Nanobody changes at the surface of a YlxR domain protein

The starting design is a 113-residue nanobody that sits against strand, loop and helix residues of its target, a YlxR domain-containing protein from Prochlorococcus. All structures and binding effects here are computed predictions, not experimental measurements.

Target: MIQQRPVLRICISCRKTYDRKNLLKITKDHKQGIMFHKGMGRSAYICKSNKCYSDSKIKKKLQKALKTFLEPQFIEIFEKEITSYNDYPIEGI

Starting design: DVQLVESGGGLVQPGGSLRLSCAASESLSPHQLLAWYRQGPGEQRELVAVIAGGGITAYADSVKGRFTISRDNAKNMVYLLMSNLRPEDTAVYYCNRVGAPPWGQGTQVTVSS

The predicted pose of the binder on its target:
């Protein structure tokens, strides 16, 4: 039994609720800037799935959630990062 | 709190090469995105290259194939190797964490024919 007190978050793409540990976290940290996986501050969560990643509005949803402009090169990094995660799916769930 | 200091700029002929360096005053998290930006005369600052902690990179189309960003976490350094330089690469180059204030003073690169 893994259940104790799961931290639930909404995927910004599909709008469904998941355990936070099953989501990719992107944070705009006030001092450290935009971070993957870590950081304190405004955060966005997305399913580790090509379906949610291929959302045609993902850039706008990320910018809204983080309240910051995101350059095209960041979106390219984000695309590459989430593809890397899909090579390591949540197995055994 | 963390300061990023750019260096390595200068005057270079078209087709030449230059390596920019960026020194951080403190350790940089491997979870941060680090980038080089540039601002030409009368232009807005633009991102030219970005590197994630795992080594994934992305480049502006205008510099792809000519510029290489790299990162040395042990030395708290970020680099930009610029090759086949063109006059339009003339700008002040800045190193920063993506999405973090403030900007450093930058380093001037001038490519003159």
């Amino acid at each position: 039994m893994i259940q104790q007190r799961p931290v639930l978050r909404i995927c910004i793409s599909c709008r469904k609720t998941y355990d936070r540990k099953n989501l990719l976290k992107i944070t705009k940290d006030h001092k450290q800037g935009i971070m993957f996986h870590k950081g304190m501050g405004r955060s966005a969560y997305i399913c580790k799935s090509n379906k949610c990643y291929s959302d045609s509005k993902i850039k706008k949803k990320l910018q809204k959630a983080l309240k910051t402009f995101l350059e095209p090169q960041f979106i390219e990094i984000f695309e590459k990062e989430i593809t890397s995660y899909n090579d390591y799916p949540i197995e055994g769930i | 709190d963390v300061q990023l200091v750019e260096s390595g700029g200068g005057l270079v002929q078209p087709g030449g090469s230059l390596r920019l360096s960026c020194a951080a005053s403190e350790s940089l998290s491997p979870h941060q995105l680090l980038a080089w930006y540039r601002q030409g005369p009368g232009e807005q600052r633009e991102l030219v290259a970005v590197i994630a902690g795992g080594g994934i990179t992305a480049y502006a189309d205008s510099v792809k194939g000519r510029f290489t960003i790299s990162r040395d976490n042990a030395k708290n350094m970020v680099y930009l190797l610029m090759s086949n330089l063109r006059p339009e690469d003339t700008a002040v180059y800045y190193c920063n964490r993506v999405g973090a204030p403030p900007w450093g003073q930058g380093t001037q690169v001038t490519v003159s024919s």

Numbering runs sequentially along each chain, not by an antibody scheme, and residues are the binder's unless marked as the target's. His31 in CDR1 and Val98 in CDR3 make backbone hydrogen bonds with target Phe36 and Ile34 respectively. Leu33 lies between that strand and a target helix, which Leu47, Val50, Ile56 and Ala58 cover. Each round alters the baseline, the best design so far.

1. Leu33 rests on target Ile34, Phe36 and Phe74, while Tyr59 grazes the helix. What is the net effect of L33W+Y59W on binding? A predicted net loss. Trp33 adds contact with target Ile77 and a backbone bond to target Ile34, but His31 loses its hydrogen bonds to target Phe36. The bulky ring may displace CDR1, though Trp59 could also contribute.

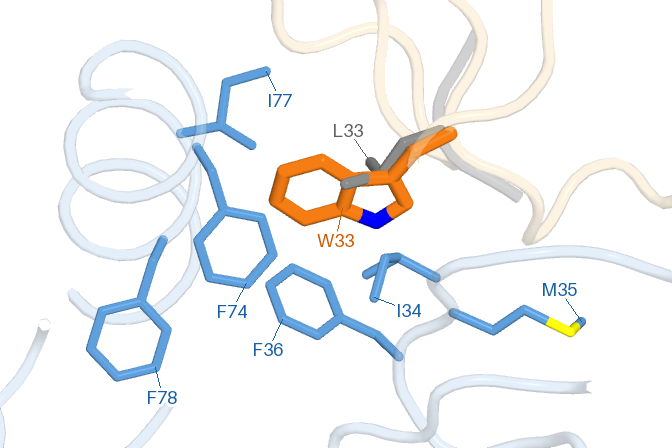
L33W is shown near target Ile34, Phe36, Phe74 and Ile77, with the old side chain gray, the new one orange and target residues blue. Here and below, any dashes link polar atoms that lie close in one sampled model; the text goes by what most predictions agree on, which may be fewer bonds.

2. Tyr59 only brushes target Gln73 and Glu76. How does Y59F alter recognition of the target? Predicted recognition is unchanged, and the baseline stays. Phe59 is just as peripheral, suggesting that the hydroxyl matters little. A salt bridge appears between Lys64 and target Glu76 without evident benefit.

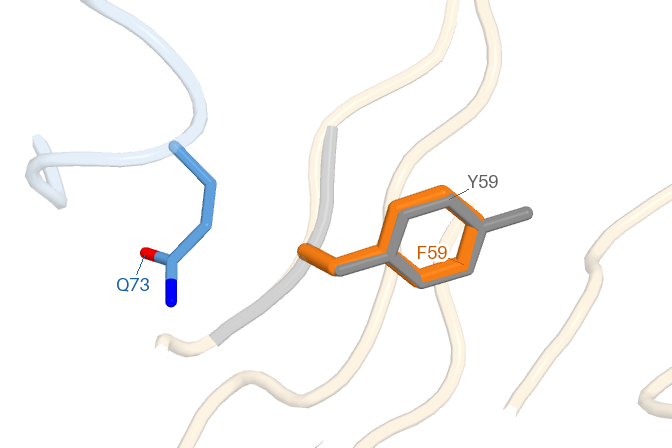
Y59F is shown beside target Gln73.

3. Thr57 bonds through its backbone to target Lys80, Ala58 meets target Gln73, Glu76 and Ile77, and Ala100 skims a target loop. Is binding lost with T57S+A58P+A100T? Yes, predicted binding declines. Pro58 keeps alanine's partners and Thr100 bonds to target Gly33, but Ser57 disengages, and Val50 and Ile56 lose some helix contact. Proline's rigid backbone may distort CDR2.

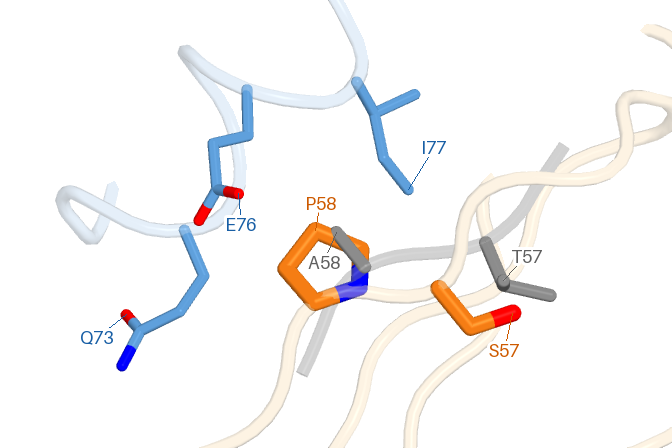
T57S+A58P is shown with target Gln73, Glu76 and Ile77.

4. His31 bonds to target Phe36, Gln32 bonds to the backbone of the target's own Gln32, and Pro101 grazes target His30. In which direction does H31Q+Q32V+P101Q push binding? Nowhere; predicted binding stays put, as does the baseline. Gln31 touches only lightly, Val32 lies against target Gln32 and Met35, and Gln101 is free. The contacts do not explain why losing hydrogen bonds costs so little.

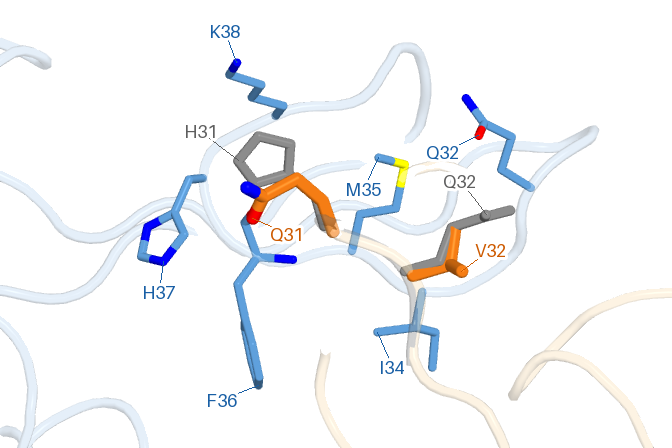
H31Q+Q32V is shown with target Gln32, Met35, Phe36 and Lys38.

5. Val98 pairs backbone to backbone with target Ile34. What is the net effect of V98I? No net effect on binding is predicted, so valine remains. Ile98 keeps the bond and adds packing against the same residue. The backbone pairing, which either side chain allows, probably matters more.

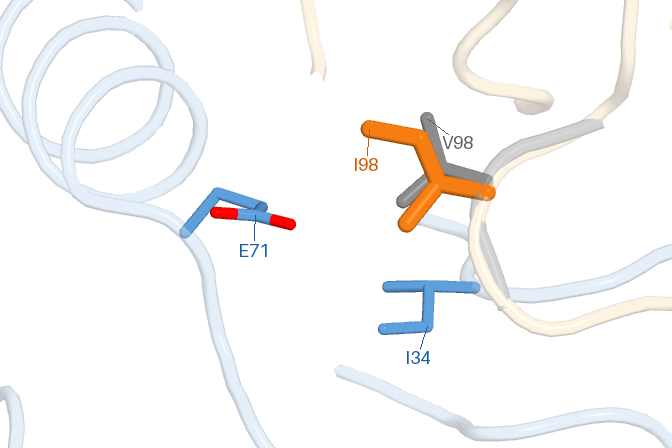
V98I is shown with target Ile34 and Glu71.

6. Ile56 covers target Ile77, Lys80 and Glu81, with Ala58 further along the helix. How does I56E+A58T alter recognition? Modelled recognition worsens. Glu56 no longer meets target Glu81, and Thr58 and Val50 lose target Gln73. A carboxylate plausibly suits this partly hydrophobic, partly acidic patch poorly, although threonine's share is unknown.

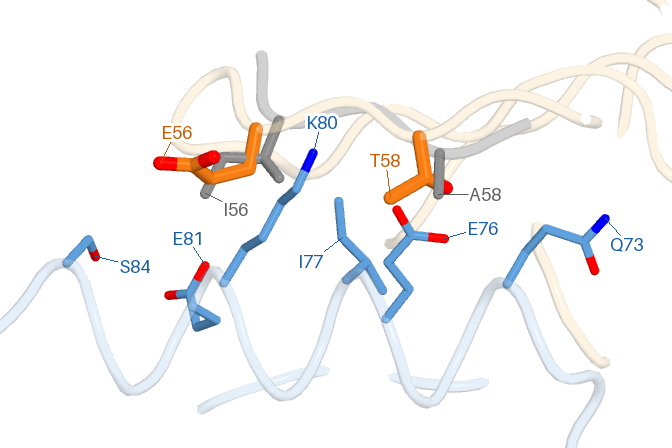
I56E+A58T is shown with target Glu76, Ile77, Lys80 and Glu81.

7. Leu33 occupies the hydrophobic patch around target Phe36, Ala58 faces the helix, and Arg97 bonds to the backbone of target Lys31. Is binding lost with L33V+A58L+R97T? Yes, it is predicted to decline. The binder cannot be placed reliably on the target, so no contacts are available to explain the loss.

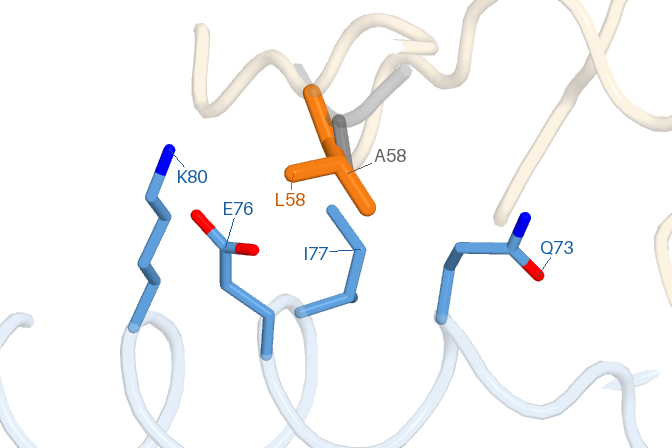
A58L is shown with target Gln73, Glu76, Ile77 and Lys80.

8. In CDR3, Arg97 holds the backbone of target Lys31, and Gly99 skims target Lys28, Gly33 and Ile34. Which way does R97L+G99N push binding? Predicted binding holds level, and neither change is kept. Leu97 leans on target Gln32, while Asn99 meets target Ile34 and hydrogen-bonds to target Thr68 and Phe69. These gains may offset the lost arginine bond.

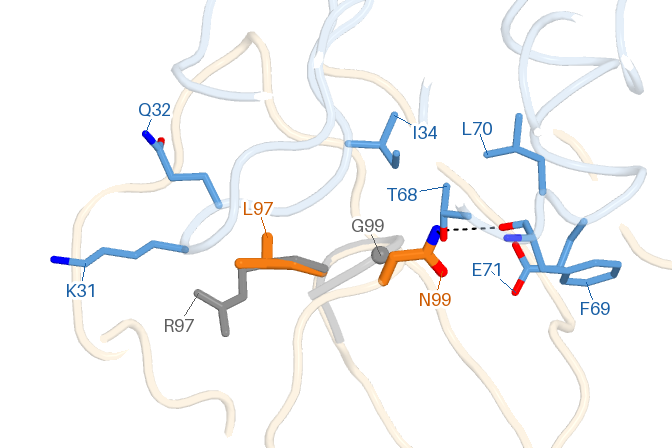
R97L+G99N is shown with target Lys31, Gln32, Ile34, Thr68 and Phe69.

9. His31 lies against target Met35, His37 and Lys38 while bonding to target Phe36; Ser29 and Ala100 make only glancing contact. What is the net effect of S29M+H31L+A100H? A net loss in computed binding. Leu31 retains only target Met35, Met29 finds no partner, His100 grazes target Lys31, and Leu33 leaves target Phe36. CDR1 seems to loosen, but no single change can be blamed.

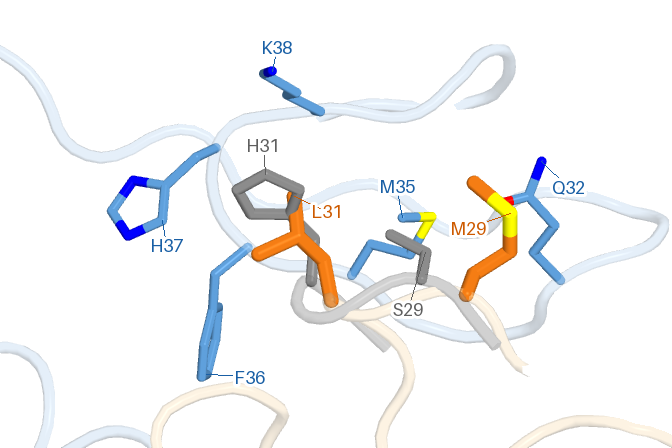
S29M+H31L is shown with target Met35, Phe36, His37 and Lys38.

10. Arg97 donates a hydrogen bond to the backbone of target Lys31. How does R97K alter recognition? It is unchanged in the prediction, so arginine stays. Lys97 makes the same bond and also touches target Gln32, suggesting that either long, positive side chain serves.

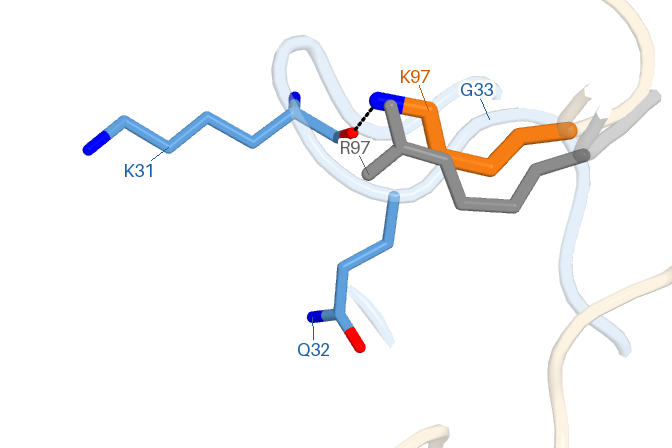
R97K is shown with target Lys31, Gln32 and Gly33.

11. Leu28 has no lasting contact, Ala58 sits on target Gln73, Glu76 and Ile77, and Pro101 is at the fringe. Is binding lost with L28I+A58S+P101D? No, predicted binding is preserved, and the baseline stands. Ser58 adds a hydrogen bond to target Glu76, while Ile28 and Asp101 stay clear of the target and probably matter little.

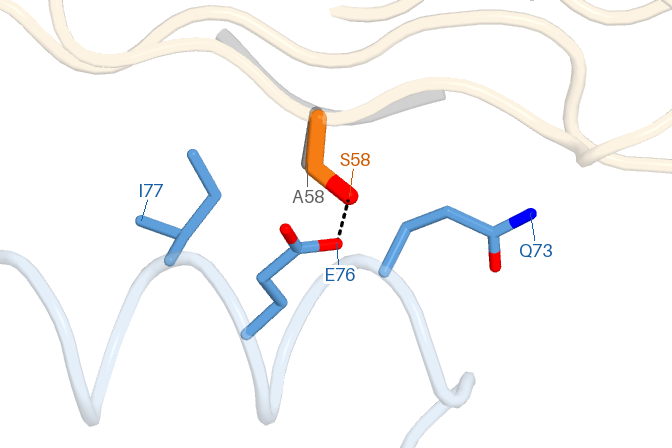
A58S is shown with target Gln73, Glu76 and Ile77.

12. With Ala58 on that same helix patch, in which direction does A58S alone push binding? Nowhere, by prediction, so alanine remains. Ser58 hydrogen-bonds to target Glu76 and the backbone of target Gln73. Such bonds may only repay the cost of taking a hydroxyl out of water.

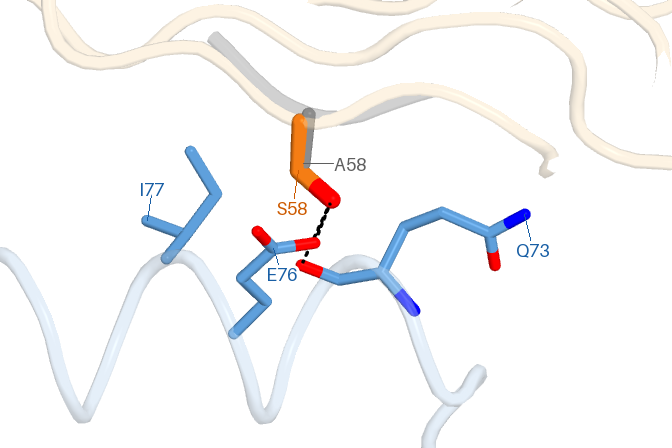
A58S is shown beside target Gln73, Glu76 and Ile77.

13. In CDR2, Val50 touches target Gln73 and Ile77, while Gly54 has no stable partner. What is the net effect of V50Y+G54N? A predicted net gain in binding, making this the baseline. Tyr50 also reaches target Glu71 and Phe74, and Asn54 hydrogen-bonds to target Glu81 and Ser84, though Ala58 loses target Gln73. Broader aromatic packing, the new polar bonds or both could be responsible.

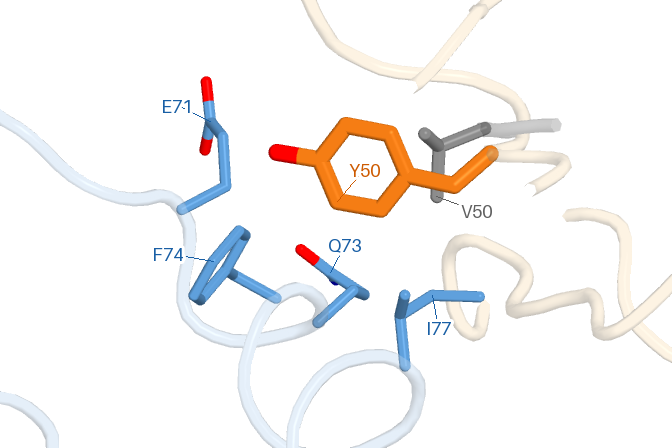
V50Y is shown with target Glu71, Gln73, Phe74 and Ile77.

14. Gln32 bonds to target Gln32 and touches target Met35, Ala58 meets target Glu76 and Ile77, and Tyr59 skims the helix. How does Q32V+A58V+Y59F alter recognition? Predicted recognition improves, and all three changes carry forward. Val32 trades its hydrogen bond for packing, Val58 extends to target Lys80, and Phe59 is free. Ser29 gains a backbone bond to target Gln32, while His31 loses a bond to target Phe36. Since Q32V and Y59F appear in neutral rounds, fuller packing by Val58 is a plausible but unisolated cause.

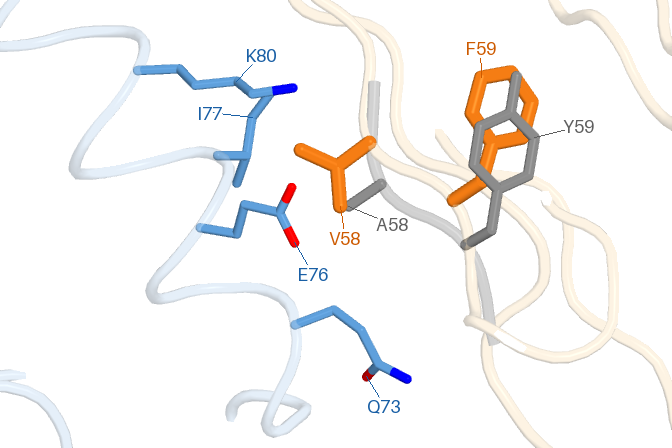
A58V+Y59F is shown with target Gln73, Glu76, Ile77 and Lys80.

15. Tyr50 now covers target Gln73, Phe74 and Ile77, and Pro101 is off the interface. Is binding lost with Y50V+P101T? Yes, computed binding declines. Val50 keeps only target Ile77, and Leu33 and Val98 lose packing against target Ile34, although Ala52 and Val58 gain helix contact. Thr101 has no partner, so the missing ring is the likelier cause.

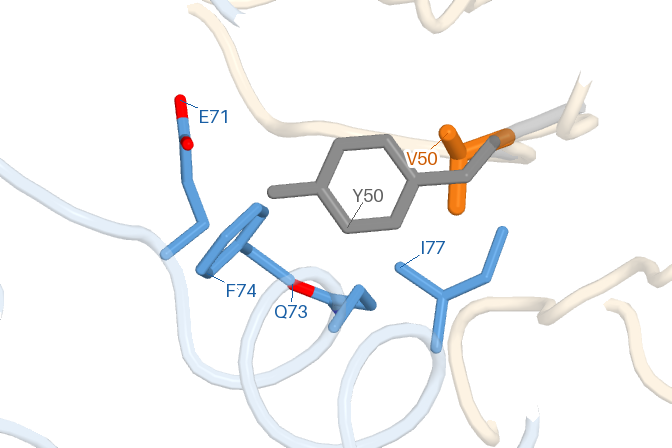
Y50V is shown with target Gln73, Phe74 and Ile77.

16. Ser29 in CDR1 makes a backbone hydrogen bond to target Gln32. In which direction does S29D push binding? Upward in the prediction, and the change is kept. Asp29 rests on target Met35 and forms a salt bridge with target Lys38, while Pro30 gains target Pro89 and His31 gains target His37. The charge pairing probably helps seat the loop.

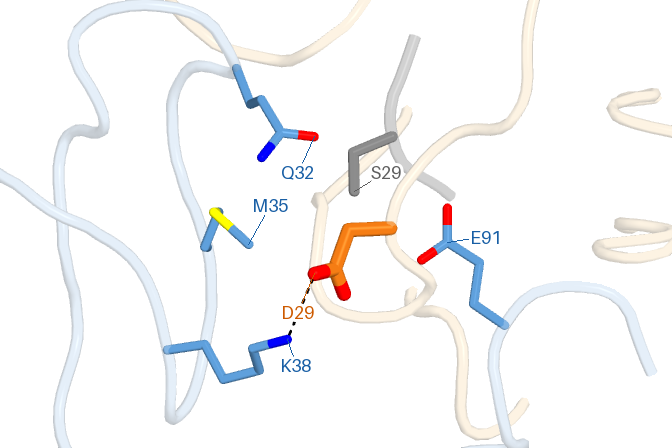
S29D is shown with target Gln32, Met35, Lys38 and Glu91.

The best design overall carries S29D+Q32V+V50Y+G54N+A58V+Y59F. It is predicted to bind far better than the start, with a confidently modelled interface.

Final design: DVQLVESGGGLVQPGGSLRLSCAASESLDPHVLLAWYRQGPGEQRELVAYIAGNGITVFADSVKGRFTISRDNAKNMVYLLMSNLRPEDTAVYYCNRVGAPPWGQGTQVTVSS

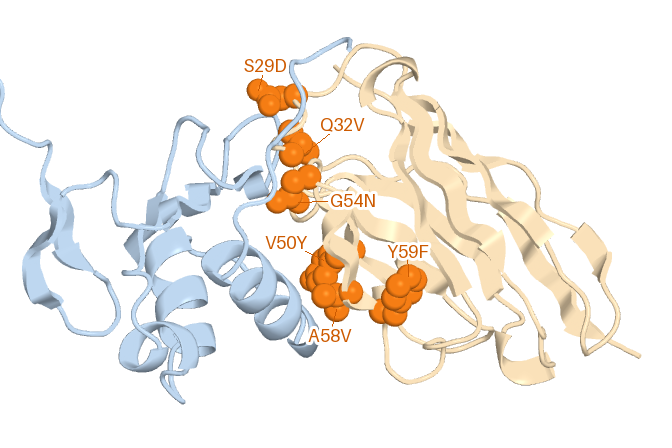
The final complex shows the target in pale blue and the binder in pale orange, with side chains that differ from the start as orange spheres.

The predictions favor a binder that holds the target's strand and helix together. Along the strand, they favor backbone pairing by His31, Leu33 and Val98, with leucine filling the hydrophobic patch, and an acidic residue at 29 facing target Lys38, the only gain traced to a single change. Along the helix, they favor an aromatic ring at 50, a hydrogen-bonding side chain at 54, a hydrophobe at 56 and compact valine at 58, all inferred from combined changes.

Conservative swaps at 59, 97 and 98 appear tolerated, and extra hydrogen bonds do not guarantee a gain. The combinations predicted to bind worse suggest avoiding a larger or smaller residue at 33, a return to valine at 50, an acid at 56, proline or leucine at 58, and hydrophobic replacements at 29 and 31 together.